Interviewer: A phenylalanine sits just after this target's opening methionine, on a loop beside a largely helical site rich in aromatic rings. The target is a TfoX N-terminal domain-containing protein from Marinobacter, and the design is a 77-residue minibinder.

Target: MFGLVADDVLYLKVDGESVDRFIDLGLEPFEYEKNGAKIKMSYYMAPESIFEDFEQAKEWAALAFDAALRARKSAAIATAKKKKDLHGSTL

Starting binder: QNKSDILAKAFSIDDDDDGIYSALVLPMKGGDYVFIFFVKKKDPKLYNKARNEALKLAKKLGAKRAELIFIVVDEDQ

How do they meet?

Designer: The binder's sheet lies against the target's Phe2, Phe51, Phe54 and Phe65. Every structure and binding change here is a computational prediction, not an observation. Each round mutates the template, the best design so far.

Interviewer: Does L26I strengthen or weaken the complex?

Designer: It is predicted to weaken it, so the template stays. On the binder's second strand, isoleucine touches the target's Ile50, Phe51 and Ala57 just as leucine does, but binder Asp32 loses target Phe54. Branching nearer the backbone may fit less comfortably.

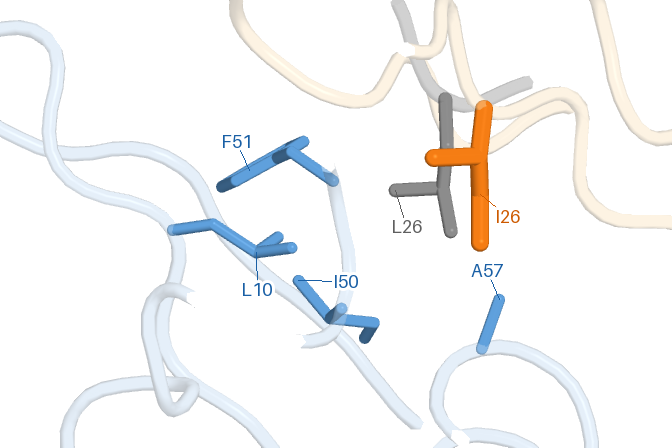
L26I beside Ile50, Phe51 and Ala57, with the old side chain gray, the new one orange and target residues blue. In every panel, a dashed line is a polar contact in that particular model; some don't hold up in repeat predictions, and the text doesn't count them.

Interviewer: How would you describe the impact of I13R+L26M+K29E?

Designer: Strongly negative in the prediction, and we drop it. No reliable pose emerges. The binder's Leu26 and Lys29 both meet target Phe51 in the template, while Ile13 has no steady partner, but blame can't be assigned.

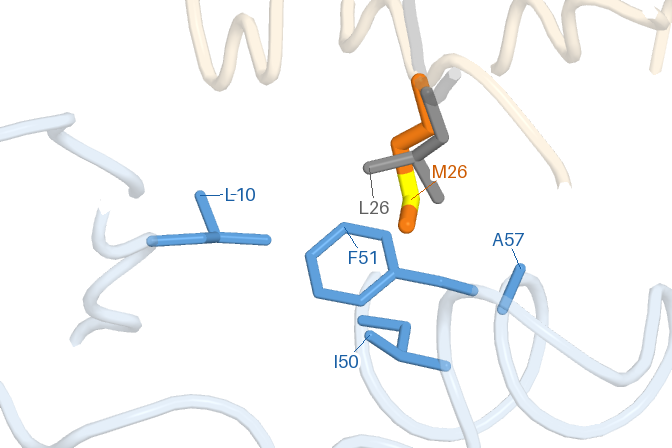
L26M near target Ile50, Phe51 and Ala57.

Interviewer: Evaluate the effect of Q1S+A10V+V34A on affinity.

Designer: Predicted affinity increases, making this the template. The binder's Ser1 gains a hydrogen bond to target Asp8, its Ala34 still meets target Phe54, and position 10 remains without steady contact. The new bond may help, but no mutation is isolated.

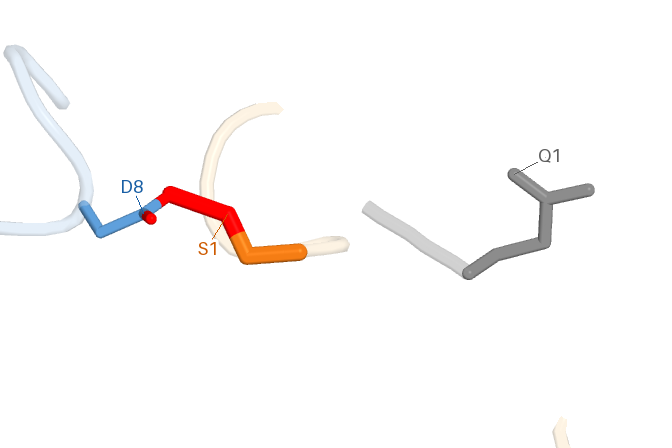
Q1S near target Asp8, with the old binder laid onto the new pose.

Interviewer: Does L7I+D76N strengthen the binder's hold?

Designer: No, modelled binding stays roughly level, so neither is kept. Binder position 7 goes from grazing target Val5 to packing against it, binder Glu75 loses target Leu69, and position 76 has no steady partner.

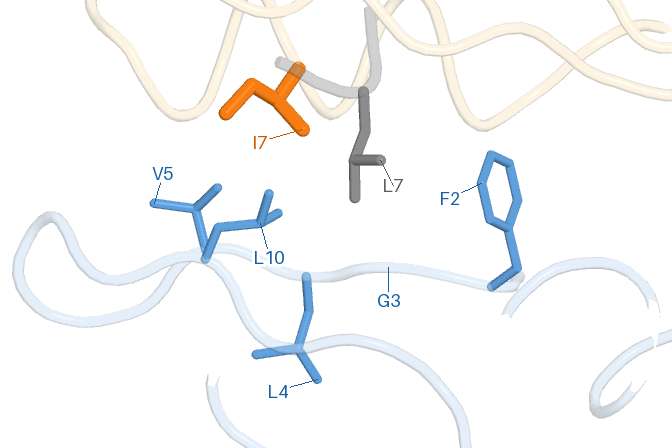
L7I near target Phe2, Gly3 and Val5.

Interviewer: Does Q77N strengthen or weaken the complex?

Designer: Neither, by prediction, and the template stands. Shortening the binder's last residue costs only a faint touch on target Lys73.

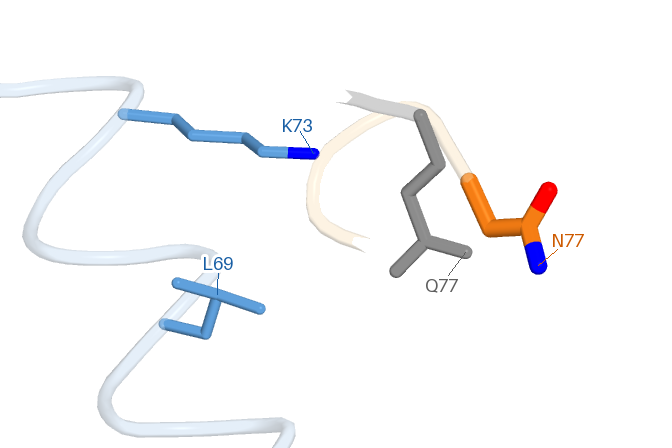
Q77N near target Leu69 and Lys73.

Interviewer: What is the impact of L7I+I13K+Y21L?

Designer: Most likely positive, and all three enter the template. The binder's Leu21 takes over tyrosine's packing on target Phe65, while Ile7 and Lys13 make no steady contact and Glu75 loses target Leu69. These contacts don't explain the predicted gain.

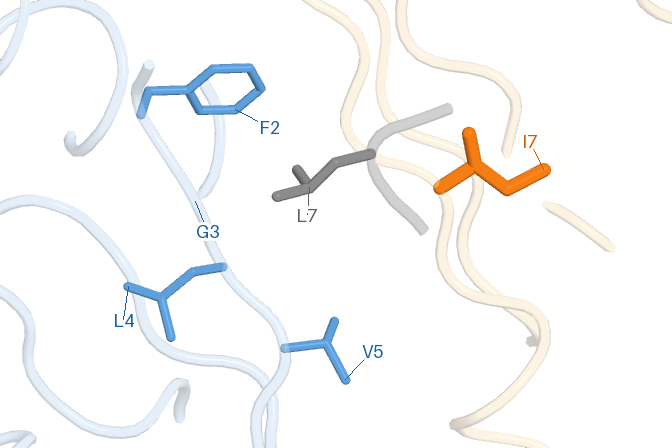
L7I near target Phe2, Gly3 and Val5.

Interviewer: How does K3S+P27K+D76N affect affinity?

Designer: There is no discernible predicted effect, so we leave it. Replacing binder Lys3 removes packing on target Asp8 and Phe51 and a salt bridge to Glu48, while positions 27 and 76 still only graze the target. New contacts from the binder's first strand may compensate.

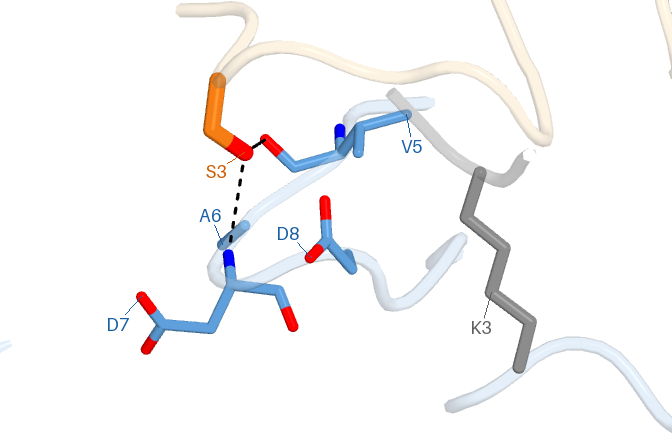
K3S near target Val5 and Asp8, with the old binder laid onto the new pose.

Interviewer: Does I36V+F38M tighten the hold?

Designer: No, predicted binding gets much weaker, and the template stays. On the binder's third strand, Ile36 and Phe38 together cover the target's Phe2, Ala57, Ala61, Ala62 and Phe65. Their replacements slide toward target Phe65 and Leu69 as the pose shifts. Small helix alanines probably need bulky partners to fill the space above them.

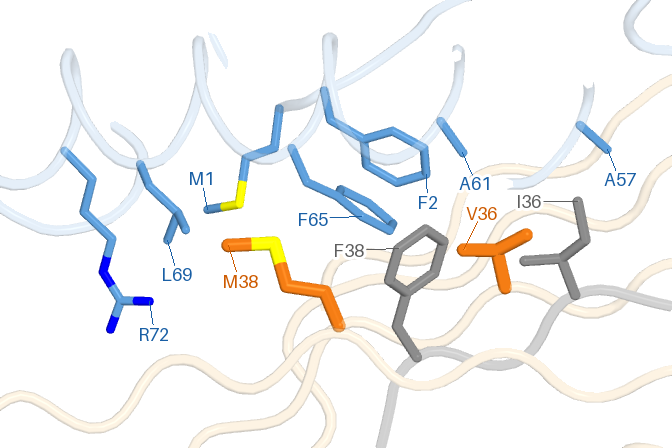
I36V+F38M near target Phe2, Ala57, Ala61, Phe65 and Leu69.

Interviewer: Does D5V strengthen or weaken the complex?

Designer: It does neither in the model and isn't kept. Unlike the aspartate, this binder loop valine packs against target Val5, Leu10 and Phe51, so extra hydrophobic contact doesn't guarantee a gain.

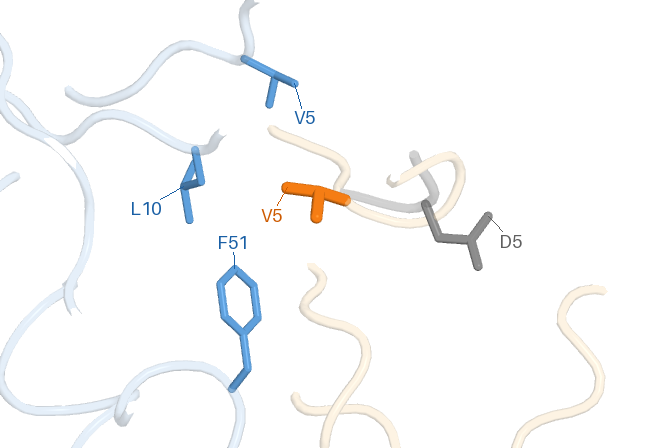
D5V beside target Val5, Leu10 and Phe51.

Interviewer: How would you describe the impact of K3S+Y47E?

Designer: Negligible, the prediction suggests, so nothing changes. The binder again loses its salt bridge to target Glu48, with Ser3 just brushing target Asp8. Position 47, in the binder's helix, has no steady contact either way.

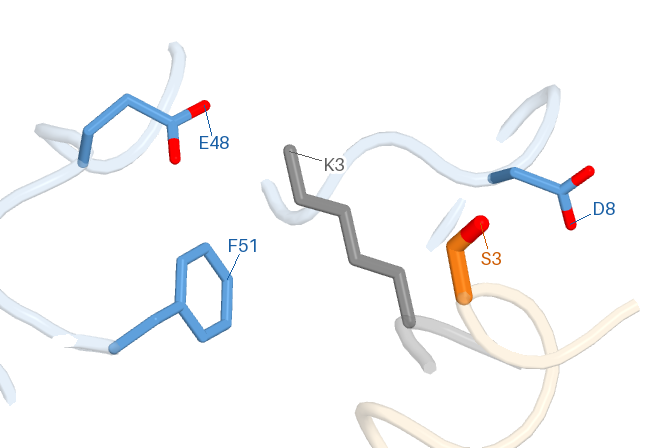
K3S near target Asp8, Glu48 and Phe51.

Interviewer: Evaluate the effect of I69N.

Designer: Computed affinity decreases, so isoleucine stays. On the binder's fourth strand, asparagine still meets target Phe54 and Lys58, but a polar amide probably suits that ring and lysine's hydrocarbon stem poorly. The binder's Met28 and Lys29 also lose target Ile50 and Glu52, respectively.

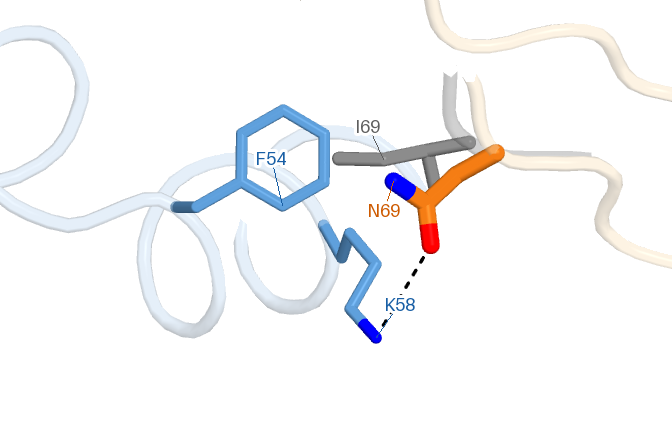
I69N beside target Phe54 and Lys58.

Interviewer: Does K3Y strengthen the hold?

Designer: No, predicted binding is about unchanged, and we keep lysine. Tyrosine makes none of its contacts, suggesting the salt bridge to target Glu48 is dispensable.

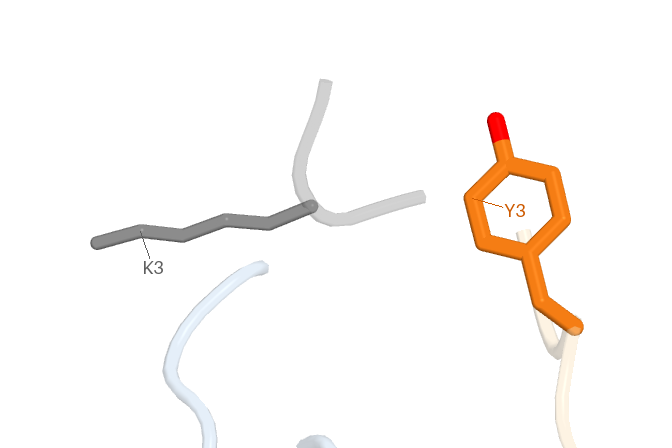
K3Y with the old binder laid onto the new pose and no target residue close enough to draw.

Interviewer: Does L26F strengthen or weaken the complex?

Designer: It weakens it sharply in the model, so leucine stays. The ring adds target Phe51 to leucine's current partners, Ile50 and Ala57, while binder Lys29 loses target Glu52. Since isoleucine also fares worse, shape seems to matter beyond hydrophobicity.

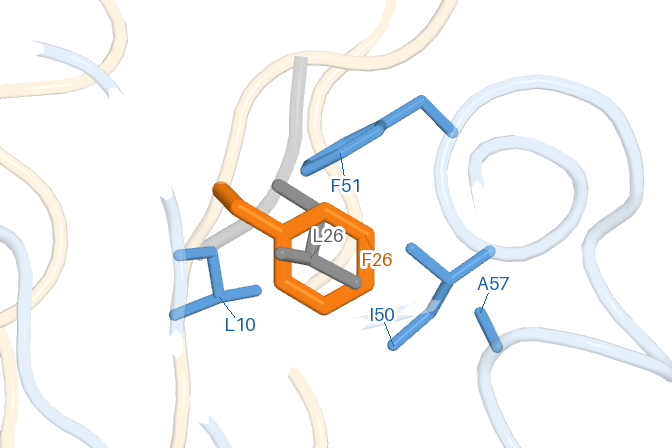
L26F beside target Ile50, Phe51 and Ala57.

Interviewer: What is the impact of K3S+D16P+P27S?

Designer: Negligible, most likely, and the template stands. Binder position 3 loses its contacts, 16 has no steady ones, and 27 still skims target Phe51. Gains by the first strand on target Phe2, Gly3 and Leu10 may offset the loss.

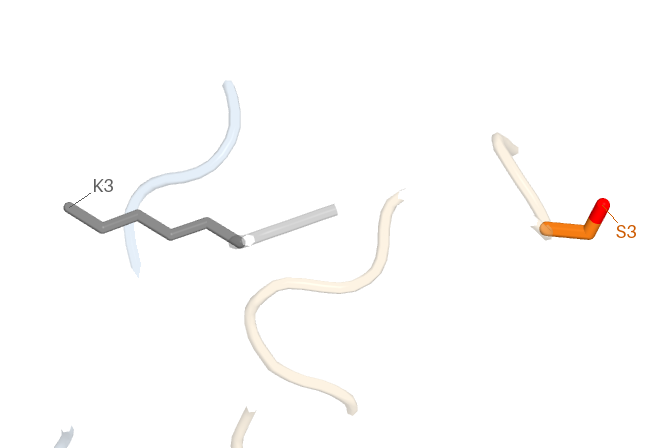
K3S with the old binder laid onto the new pose and no target residue close enough to draw.

Interviewer: How does S22E+L26Y affect affinity?

Designer: Predicted affinity falls steeply, and we discard it. The model finds no trustworthy pose. Glutamate would put a charge where binder Ser22 meets target Phe2 and Phe65, and tyrosine could crowd target Ile50 and Ala57. Either might be responsible.

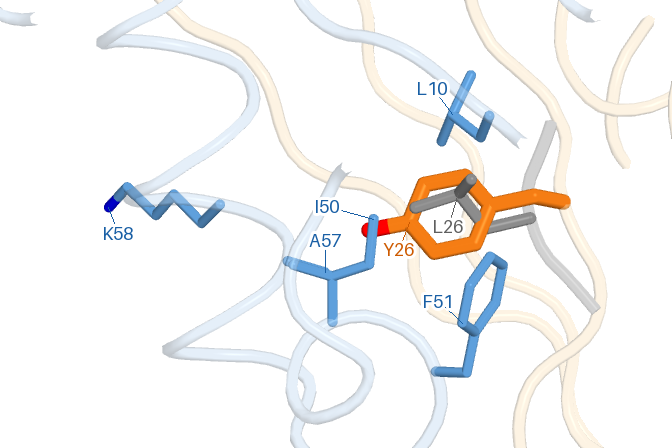
L26Y near target Ile50, Phe51 and Ala57.

Interviewer: Does S22G+D76N strengthen the hold?

Designer: Yes, predicted binding strengthens, and this becomes the template. Binder Gly22 leaves target Phe2 and only grazes Phe65, while binder Ala8 and Val10 settle against Phe2. Removing serine may make room, though it isn't tested alone. Position 76 still just brushes target Lys73.

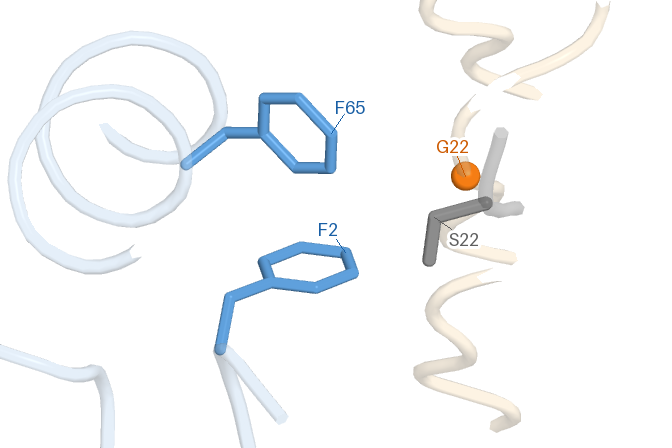
S22G near target Phe2 and Phe65.

Interviewer: Does V10E strengthen or weaken the complex?

Designer: It is predicted to strengthen it, so glutamate joins the template. It keeps valine's packing on target Met1 and Phe2, and adds a hydrogen bond to Met1's backbone and a salt bridge to target Arg72. Its stem plausibly supplies the packing while its charged tip reaches polar partners.

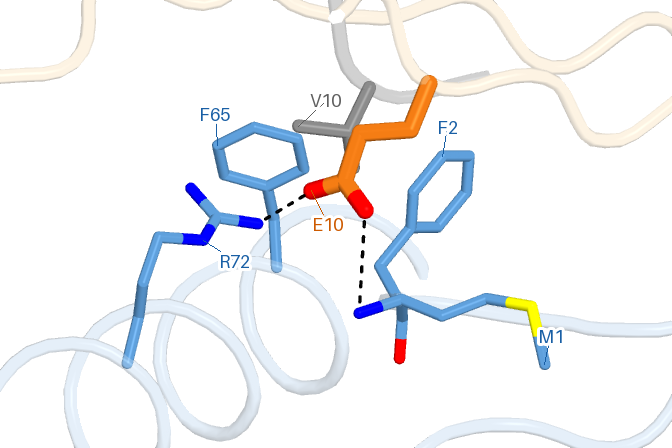
V10E beside target Met1, Phe2 and Arg72.

Interviewer: How would you describe the impact of I6V+M28L+I69T?

Designer: Negative, by prediction, and none is kept. Binder position 6 loses target Phe51, and position 28 loses target Ile50, Glu52 and Asp53. Binder Thr69 retains target Phe54 and Lys58 but is more polar. Shorter side chains probably cover less, though their separate costs are unknown.

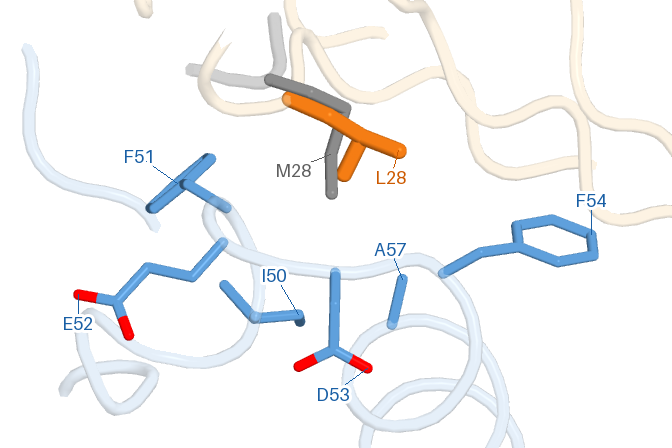
M28L near target Ile50, Phe51, Glu52, Asp53 and Phe54.

Interviewer: Evaluate the effect of M28Q.

Designer: Predicted affinity barely moves, so methionine stays. Glutamine still packs on target Phe51 and Phe54 and hydrogen bonds to the backbones of Ile50 and Asp53, but binder Lys29 loses its backbone bond to Phe51. The trade appears even.

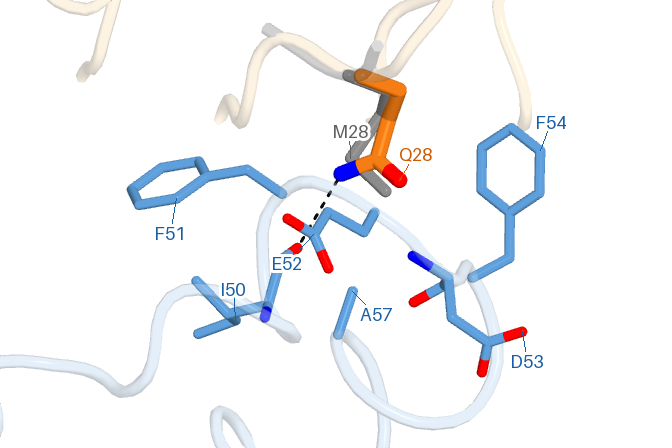
M28Q near target Ile50, Phe51, Asp53 and Phe54.

Interviewer: Which design is best overall?

Designer: The template carrying Q1S+L7I+A10E+I13K+Y21L+S22G+V34A+D76N. It is predicted to bind far better than the start, with a confidently modelled interface.

Final binder: SNKSDIIAKEFSKDDDDDGILGALVLPMKGGDYAFIFFVKKKDPKLYNKARNEALKLAKKLGAKRAELIFIVVDENQ

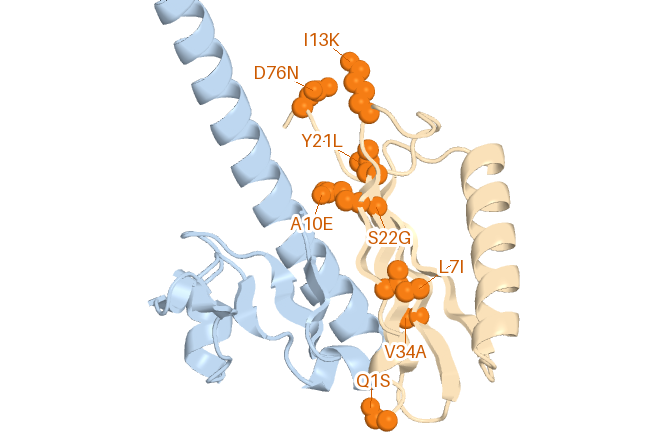
The final complex, with the target pale blue, the binder pale orange and side chains differing from the start as orange spheres.

Interviewer: What does this target want from a binder?

Designer: The predictions favor a closely fitted hydrophobic sheet. That means binder Leu26 against target Ile50 and Phe51, Ile36 and Phe38 over the helix around target Ala61, and Ile69 against target Phe54 and Lys58. Binder position 28 accepts a long, unbranched methionine or glutamine beside target Phe51 and Phe54.

At the edge, they favor binder Glu10 reaching target Met1 and Arg72, and probably a tiny residue at 22. Binder position 3 is tolerant. They argue against aromatic rings or isoleucine at 26, polar residues at 69, and shrinking 36 and 38 together.